# Side-chain recognition between a minibinder and a histidine kinase

The starting design is a 71-residue minibinder that lays its first and third helices against a histidine kinase from Paracoccaceae, or possibly one domain of it. All structures and binding outcomes here come from computation, not experiment.

Target sequence: MIDWTRVLELREEVGQSEFAPVLELFMDEVEEIVMRLSRDDPAKLARDLHFLKGSAWNLGFAEFGALCQSSETQTLRGQLAEISIKQIISCYSRSKQLFMRDLARMVDDREGGQAGVA

Starting binder: GPEKEMFGKFKEITEGGLSPEEIIEKLKELLEDIKEKRKNSTSERDKDTYEVIYRLIRRYLERFIEEQRRQ

Predicted starting complex, target first:
Amino acid sequence: MIDWTRVLELREEVGQSEFAPVLELFMDEVEEIVMRLSRDDPAKLARDLHFLKGSAWNLGFAEFGALCQSSETQTLRGQLAEISIKQIISCYSRSKQLFMRDLARMVDDREGGQAGVA
Amino acid sequence: GPEKEMFGKFKEITEGGLSPEEIIEKLKELLEDIKEKRKNSTSERDKDTYEVIYRLIRRYLERFIEEQRRQ
């Protein structure tokens, strides 16, 4: 599930012209971390999940953010066997798919259409 | 919050009609401002937010410089 209210807030905060570039950079940063997640170093895993949680909040990836939060908590409690890196990757991938599917419609509908786009 | 303030400054810089060279200089200044605010923050939530924003704006600046070099 995507928090479209947060997505529109981000658009207002960074400005219409830089919104798409900023989204791309957010996703590039998140994907670099997600693709390197590992349980081999629990301290690093906790730090990575913590950063992913904050990034998910800024992108409006509410479900992914909640999974990162619960996984971070489990890591800090030493419950590594309960963490599925595959589940985290799949949640991000689905969140991105839903986001990209609906992005143009949600931004255009709430703004009354894309001015200047042919 | 830190998002509104820092992204608001980013927006002012990028929409202000500045030359590419001025944008680069001001974004570097913004990155130092964010780093200082993170260092001085007493809130772990705010520190985390500043870290996210810092890394994002740094990536933007790196890409912006690269795009200017190719022109």

On binder helix 1, Phe7 and Phe10 cover a hydrophobic patch formed by target Leu10, Val14, Val22 and Phe26. On helix 3, Val52 and Leu56 extend this packing across target Leu25, Phe26 and Phe51, while binder Arg55, Arg59 and Arg63 meet a row of acidic side chains. Each candidate is made from, and compared with, the best design so far, called the parent.

## 1. Position 7

If histidine in place of Phe7 is tested, it should come out far behind the parent. The phenyl ring lies against target Leu10, Glu13, Val14 and Phe26, whereas the candidate has no reliable bound pose. A smaller, polar ring probably suits this greasy site poorly.

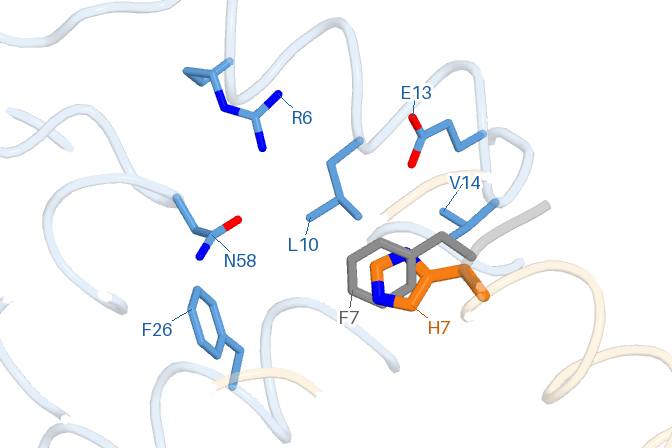
Histidine (new, orange) in place of Phe7 (old, gray), with target Leu10, Val14 and Phe26 in blue. These views use one predicted model apiece and draw its polar contacts as dashes; the text counts only contacts that most of the models share.

## 2. Position 7

Against the target, the candidate with lysine in place of Phe7 is predicted to perform far worse than the parent. Again no convincing complex emerges. Lysine would trade a broad aromatic face for a charge that is costly to bury.

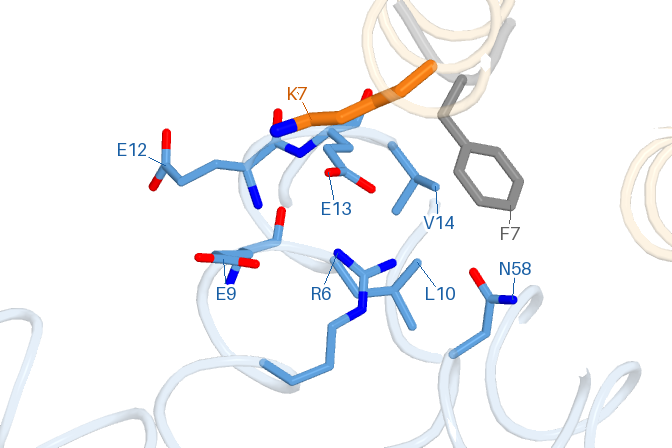
Lysine in place of Phe7, overlaid on the parent's pose, near target Leu10, Glu13 and Val14.

## 3. Positions 4 and 52

As a result of arginine in place of Lys4 and isoleucine in place of Val52, predicted affinity is gained. Residue 4 only grazes the target before and after. Ile52 keeps valine's contacts with target Phe26, Phe51 and Gly54, though not Ser55. Its extra carbon may fill the space between the rings better, but neither swap is tested alone. Both are carried forward.

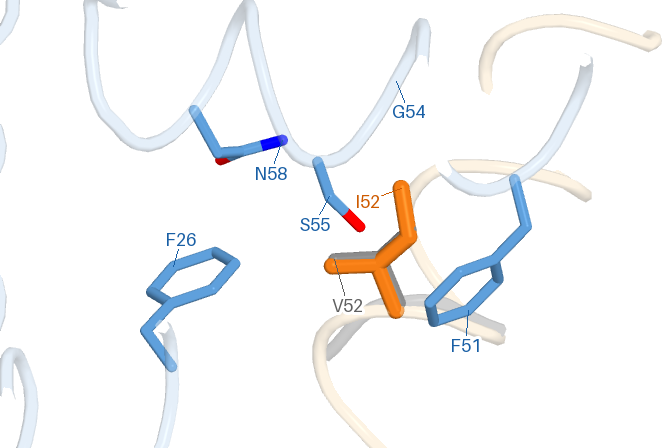
Isoleucine in place of Val52, beside target Phe26, Phe51 and Gly54.

## 4. Positions 15 and 59

According to the structural model, phenylalanine in place of Glu15 and lysine in place of Arg59 greatly decrease binding. Glu15 skims target Gly15 to Ser17, while Arg59 forms salt bridges with target Glu29 and Glu32. The candidate cannot be placed confidently. Lysine may span two carboxylates less well than arginine, though the new ring could also be responsible.

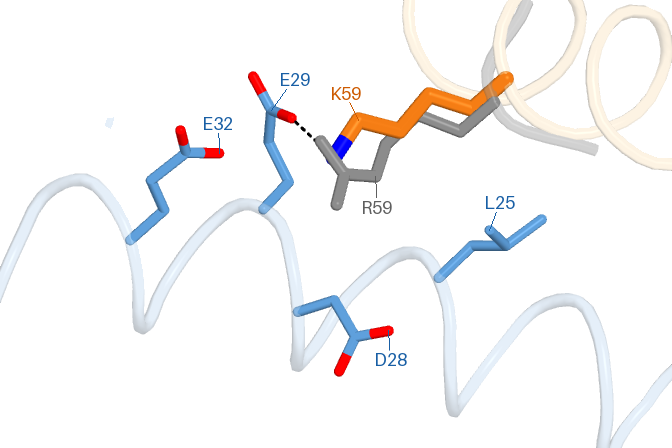
Lysine in place of Arg59, near target Glu29 and Glu32.

## 5. Position 56

With isoleucine in place of Leu56, the binder is expected to hold the target more avidly. Both isomers rest on target Leu25 and Phe26, so the contacts alone do not explain the gain. Branching nearer the backbone may give a closer fit. This candidate becomes the parent.

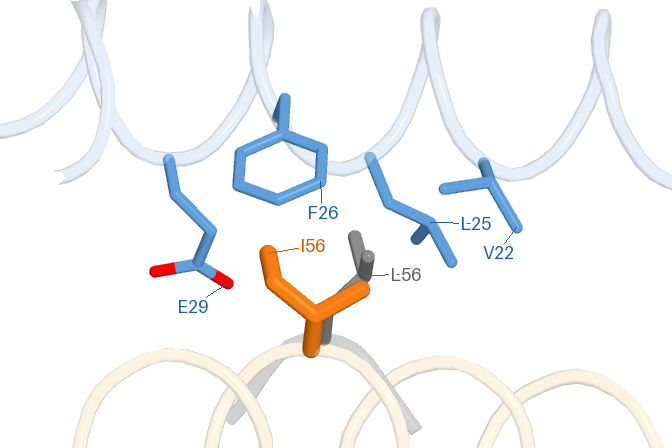
Isoleucine in place of Leu56, beside target Leu25 and Phe26.

## 6. Position 4

If proline in place of Arg4 is tested, it should come out about level with the parent. In the current parent, Arg4 forms a salt bridge with target Glu12, whereas proline merely brushes target Glu13. That ion pair seems to add little. The parent keeps arginine.

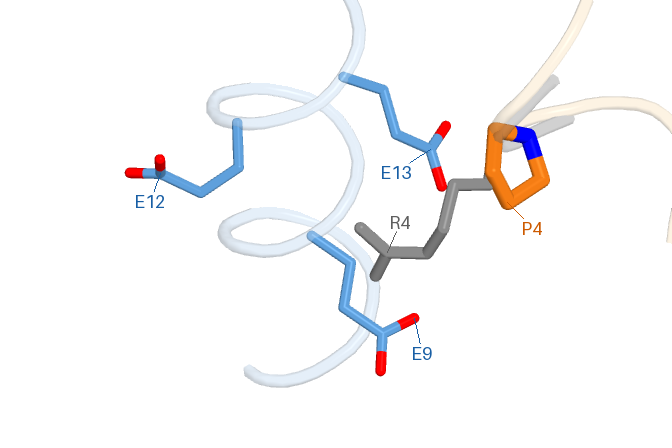
Proline in place of Arg4, near target Glu12 and Glu13.

## 7. Positions 48 and 56

The candidate with tyrosine in place of Asp48 and histidine in place of Ile56 is predicted to perform far worse than the parent. Asp48 hydrogen-bonds to target His50, and Ile56 covers target Leu25 and Phe26. With no dependable pose for the candidate, crowding at 48 and buried polarity at 56 both remain plausible causes.

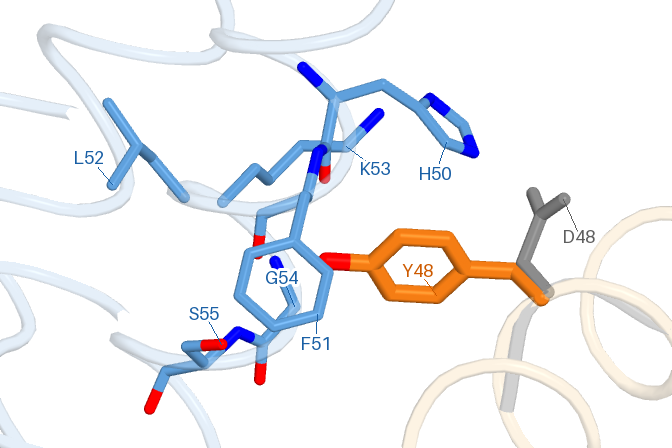
Tyrosine in place of Asp48, overlaid on the parent's pose, near target His50 and Phe51.

## 8. Positions 11 and 55

As a result of alanine in place of Lys11 and valine in place of Arg55, some predicted affinity is lost. Alanine retains target Val14 but no longer reaches Gly15. Valine touches target Glu29 and Phe51 but cannot reproduce arginine's salt bridge to that glutamate. Either shortening could account for the decline.

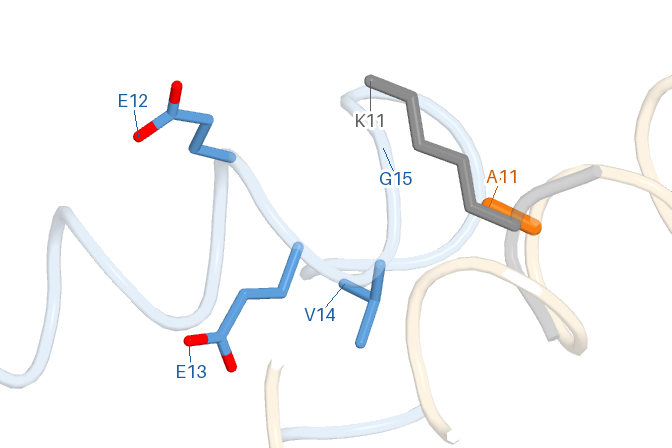
Alanine in place of Lys11, near target Val14 and Gly15.

## 9. Positions 55 and 56

According to the structural model, phenylalanine in place of Arg55 and methionine in place of Ile56 sharply decrease binding. No trustworthy pose remains. The first swap removes the charge paired with target Glu29, and the second offers target Leu25 and Phe26 a more flexible chain that may seat less firmly.

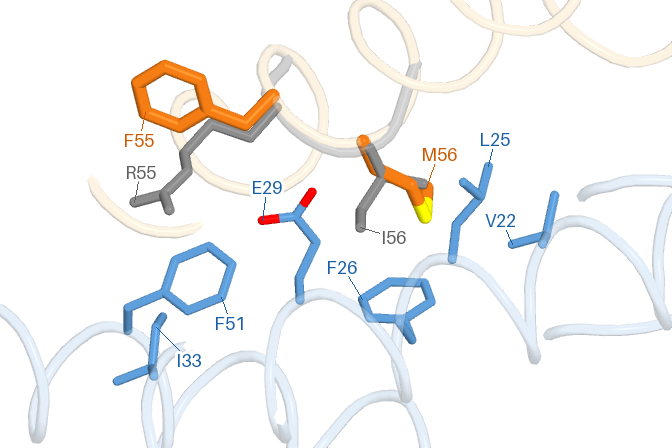
Phenylalanine in place of Arg55 and methionine in place of Ile56, overlaid on the parent's pose, near target Phe26, Glu29 and Phe51.

## 10. Position 11

With valine in place of Lys11, the binder is expected to bind far less avidly. Valine keeps target Val14 but gives up Gly15. Nearby, binder Phe10 loses target Val14, and binder Glu15 gains a hydrogen bond to target Ser17 while approaching the like charge of target Glu18. The short, branched residue appears to unsettle how helix 1 sits.

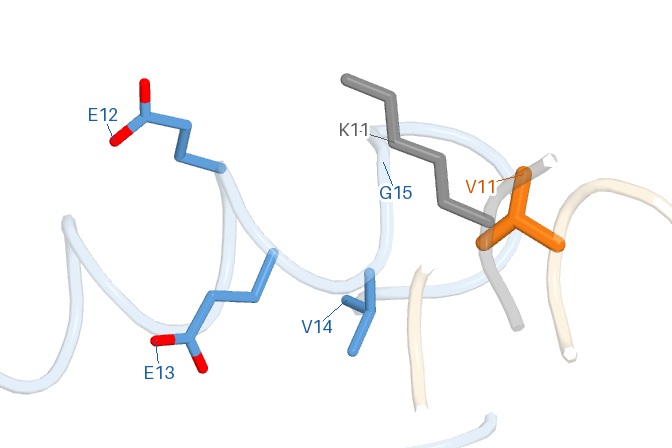
Valine in place of Lys11, near target Val14 and Gly15.

## 11. Positions 3 and 48

If lysine in place of Glu3 and alanine in place of Asp48 are tested, they should come out far behind the parent. Residue 3 leaves target Trp57 for a salt bridge with target Glu13, while residue 48 loses its hydrogen bond to target His50. Binder Phe10 and Ile52 also shed some packing, although Phe7 gains target Val22. The new ion pair apparently cannot offset the losses.

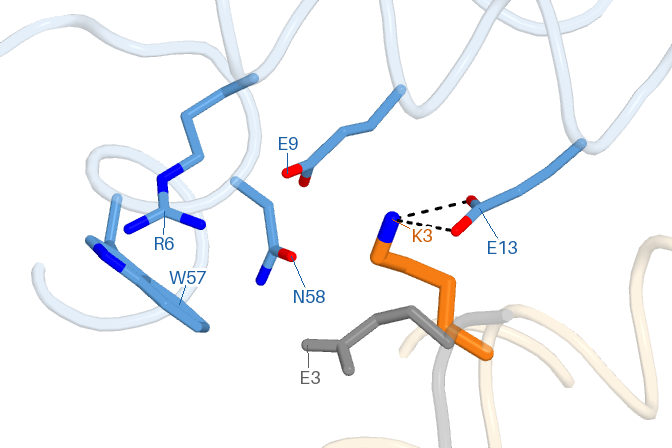
Lysine in place of Glu3, near target Glu13 and Trp57.

## 12. Positions 11 and 14

Against the target, the candidate with leucine in place of Lys11 and tyrosine in place of Thr14 is predicted to fare far worse than the parent. Leucine holds target Val14 but not Gly15. Threonine nestles against target Glu18, which tyrosine scarcely meets, suggesting that the large ring finds no useful surface here.

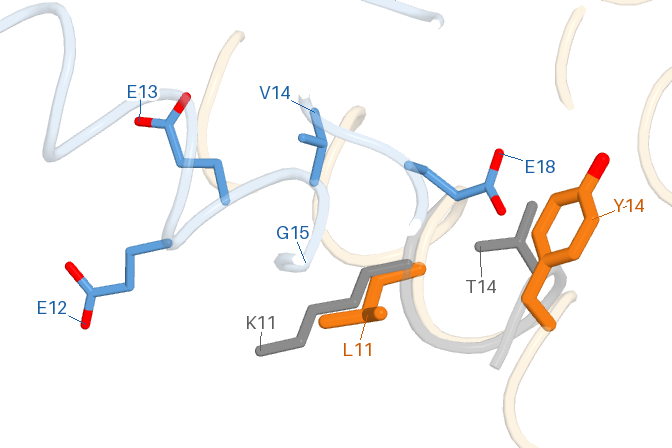
Leucine in place of Lys11 and tyrosine in place of Thr14, near target Val14, Gly15 and Glu18.

## 13. Position 15

As a result of glutamine in place of Glu15, predicted affinity is neither appreciably gained nor lost. The amide turns a glancing contact into a hydrogen bond with the backbone of target Val14, but binder Thr14 parts from target Glu18. The effects may cancel, and the parent stands.

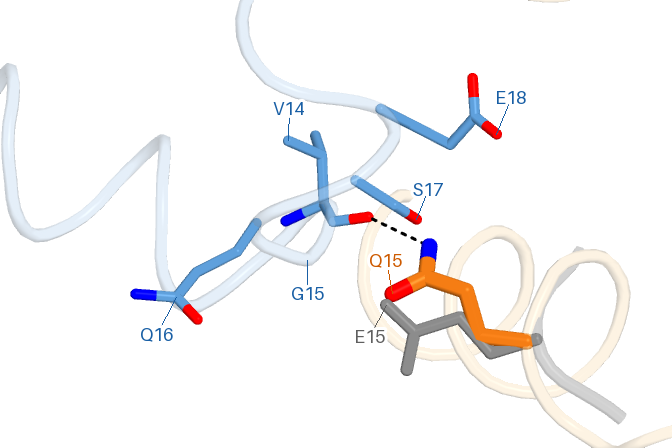
Glutamine in place of Glu15, near target Val14, Ser17 and Glu18.

## 14. Positions 3 and 11

According to the structural model, arginine in place of Glu3 and asparagine in place of Lys11 decrease binding. Arg3 leaves target Trp57, forming salt bridges with target Glu9 and Glu13 and hydrogen bonds to the backbone of target Arg6 and Asn58, but it also nears the positive charge of Arg6. Asn11 hydrogen-bonds to the backbone of target Val14 and loses Gly15. Binder Phe7 exchanges target Phe26 for Val22, so disturbed packing may outweigh the polar gains.

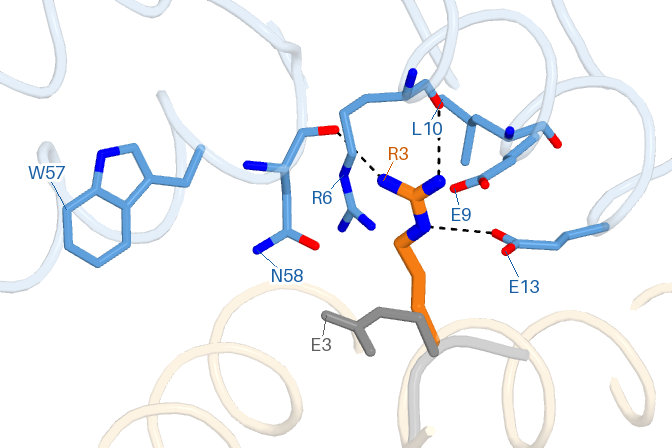
Arginine in place of Glu3, among target Arg6, Glu9, Glu13 and Asn58.

## 15. Positions 4 and 10

With asparagine in place of Arg4 and histidine in place of Phe10, the binder is expected to bind much less avidly. Residue 4 loses its salt bridge to target Glu12. Residue 10 keeps target Glu18 but releases Val14 and Val22. Since proline is tolerated at position 4, the lost hydrophobic contact is the likelier cause.

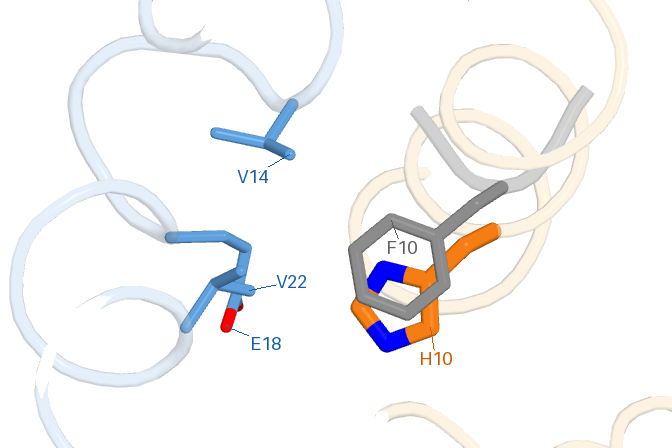
Histidine in place of Phe10, near target Val14, Glu18 and Val22.

## 16. Positions 8 and 55

If asparagine in place of Gly8 and phenylalanine in place of Arg55 are tested, they should trail the parent by a wide margin. Residue 8 only brushes target Glu13 either way. Phe55 still meets target Phe51 but forfeits the salt bridge to Glu29, and binder Arg59 loses its bridge to target Glu32. Weaker charge pairing is a likely contributor.

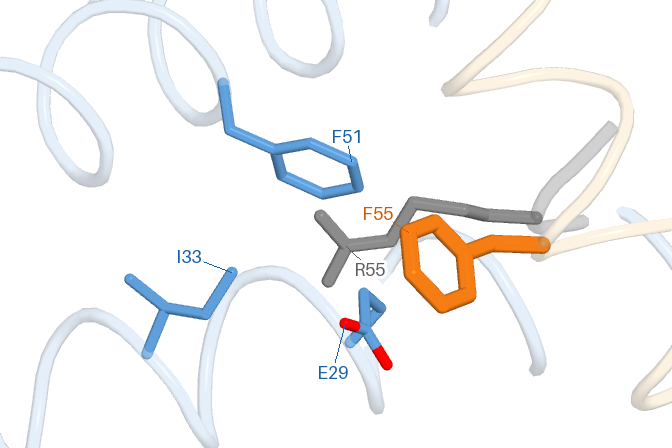
Phenylalanine in place of Arg55, near target Glu29, Ile33 and Phe51.

## 17. Position 56

Against the target, the candidate with valine in place of Ile56 is predicted to perform worse than the parent. Valine still touches target Leu25 and Phe26, but binder Phe10, Thr14 and Ile52 lose target Val14, Glu18 and Gly54, respectively. Binder Glu51 picks up target Phe51, and Ile52 reaches target Glu29. Removing one carbon seems to shift the binder into a poorer fit.

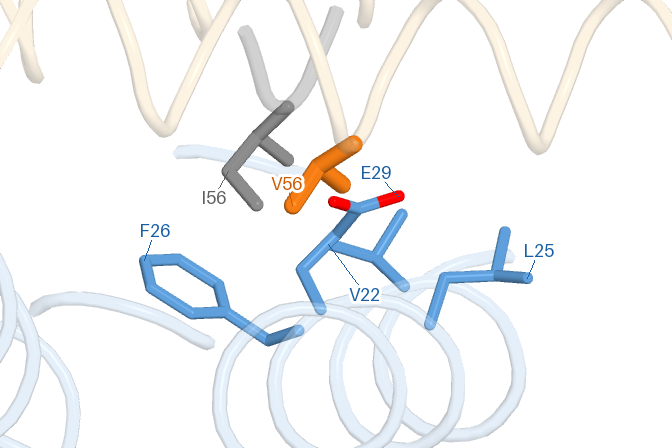
Valine in place of Ile56, beside target Leu25 and Phe26.

## 18. Positions 51 and 57

As a result of tyrosine in place of Glu51 and leucine in place of Ile57, predicted affinity is gained. The parent's Glu51 has no lasting contact, whereas tyrosine lies against target Phe51, and binder Ile56 now also reaches target Glu29. Residue 57 has no steady partner on the target in either form. Aromatic packing is the likelier explanation, although an indirect effect of leucine cannot be excluded. Both swaps are kept.

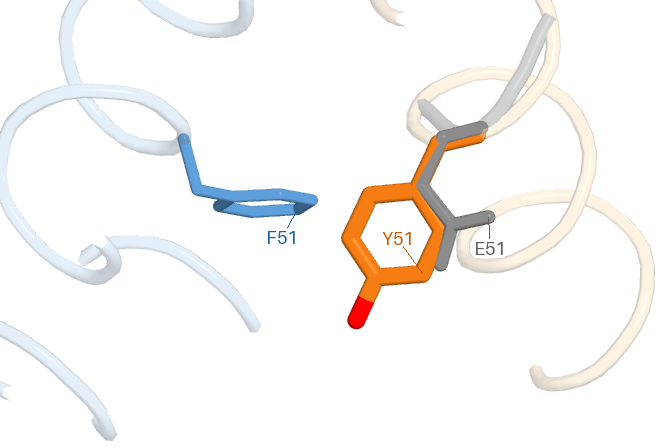
Tyrosine in place of binder Glu51, beside target Phe51.

## What the target asks of a binder

Candidate 18 is the best design overall and is predicted to be far better than the start. It carries Arg4, Tyr51, Ile52, Ile56 and Leu57.

Final binder: GPEREMFGKFKEITEGGLSPEEIIEKLKELLEDIKEKRKNSTSERDKDTYYIIYRILRRYLERFIEEQRRQ

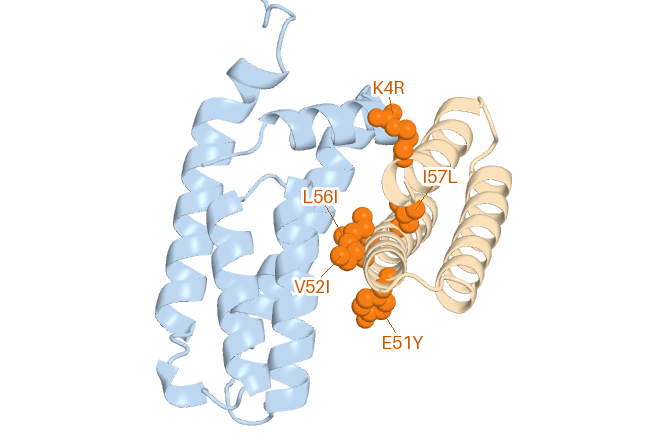
The final complex, with the target pale blue, the binder pale orange and side chains that differ from the start as orange spheres.

The predictions favor a hydrophobic centre shared by two binder helices. Phenylalanines at 7 and 10 cover the patch around target Val14, while isoleucines at 52 and 56 meet target Phe26. Shape matters at 56, where isoleucine surpasses both leucine and valine. An aromatic residue at 51 appears to extend this surface over target Phe51.

Around that centre, the favored designs keep Lys11 against target Val14 and Gly15, Asp48 bonded to target His50, and Arg55 and Arg59 paired with the acidic patch of target Glu29 and Glu32. Most evidence for these comes from paired swaps. Binder Tyr60 and Arg63 also contact the target but are untested, while positions 4 and 15 allow some variation.

The predictions argue against polar or charged residues in the centre, replacing Lys11 with a short, branched residue, and removing the charge at 55. New salt bridges at the rim do not appear to compensate for disturbed central packing.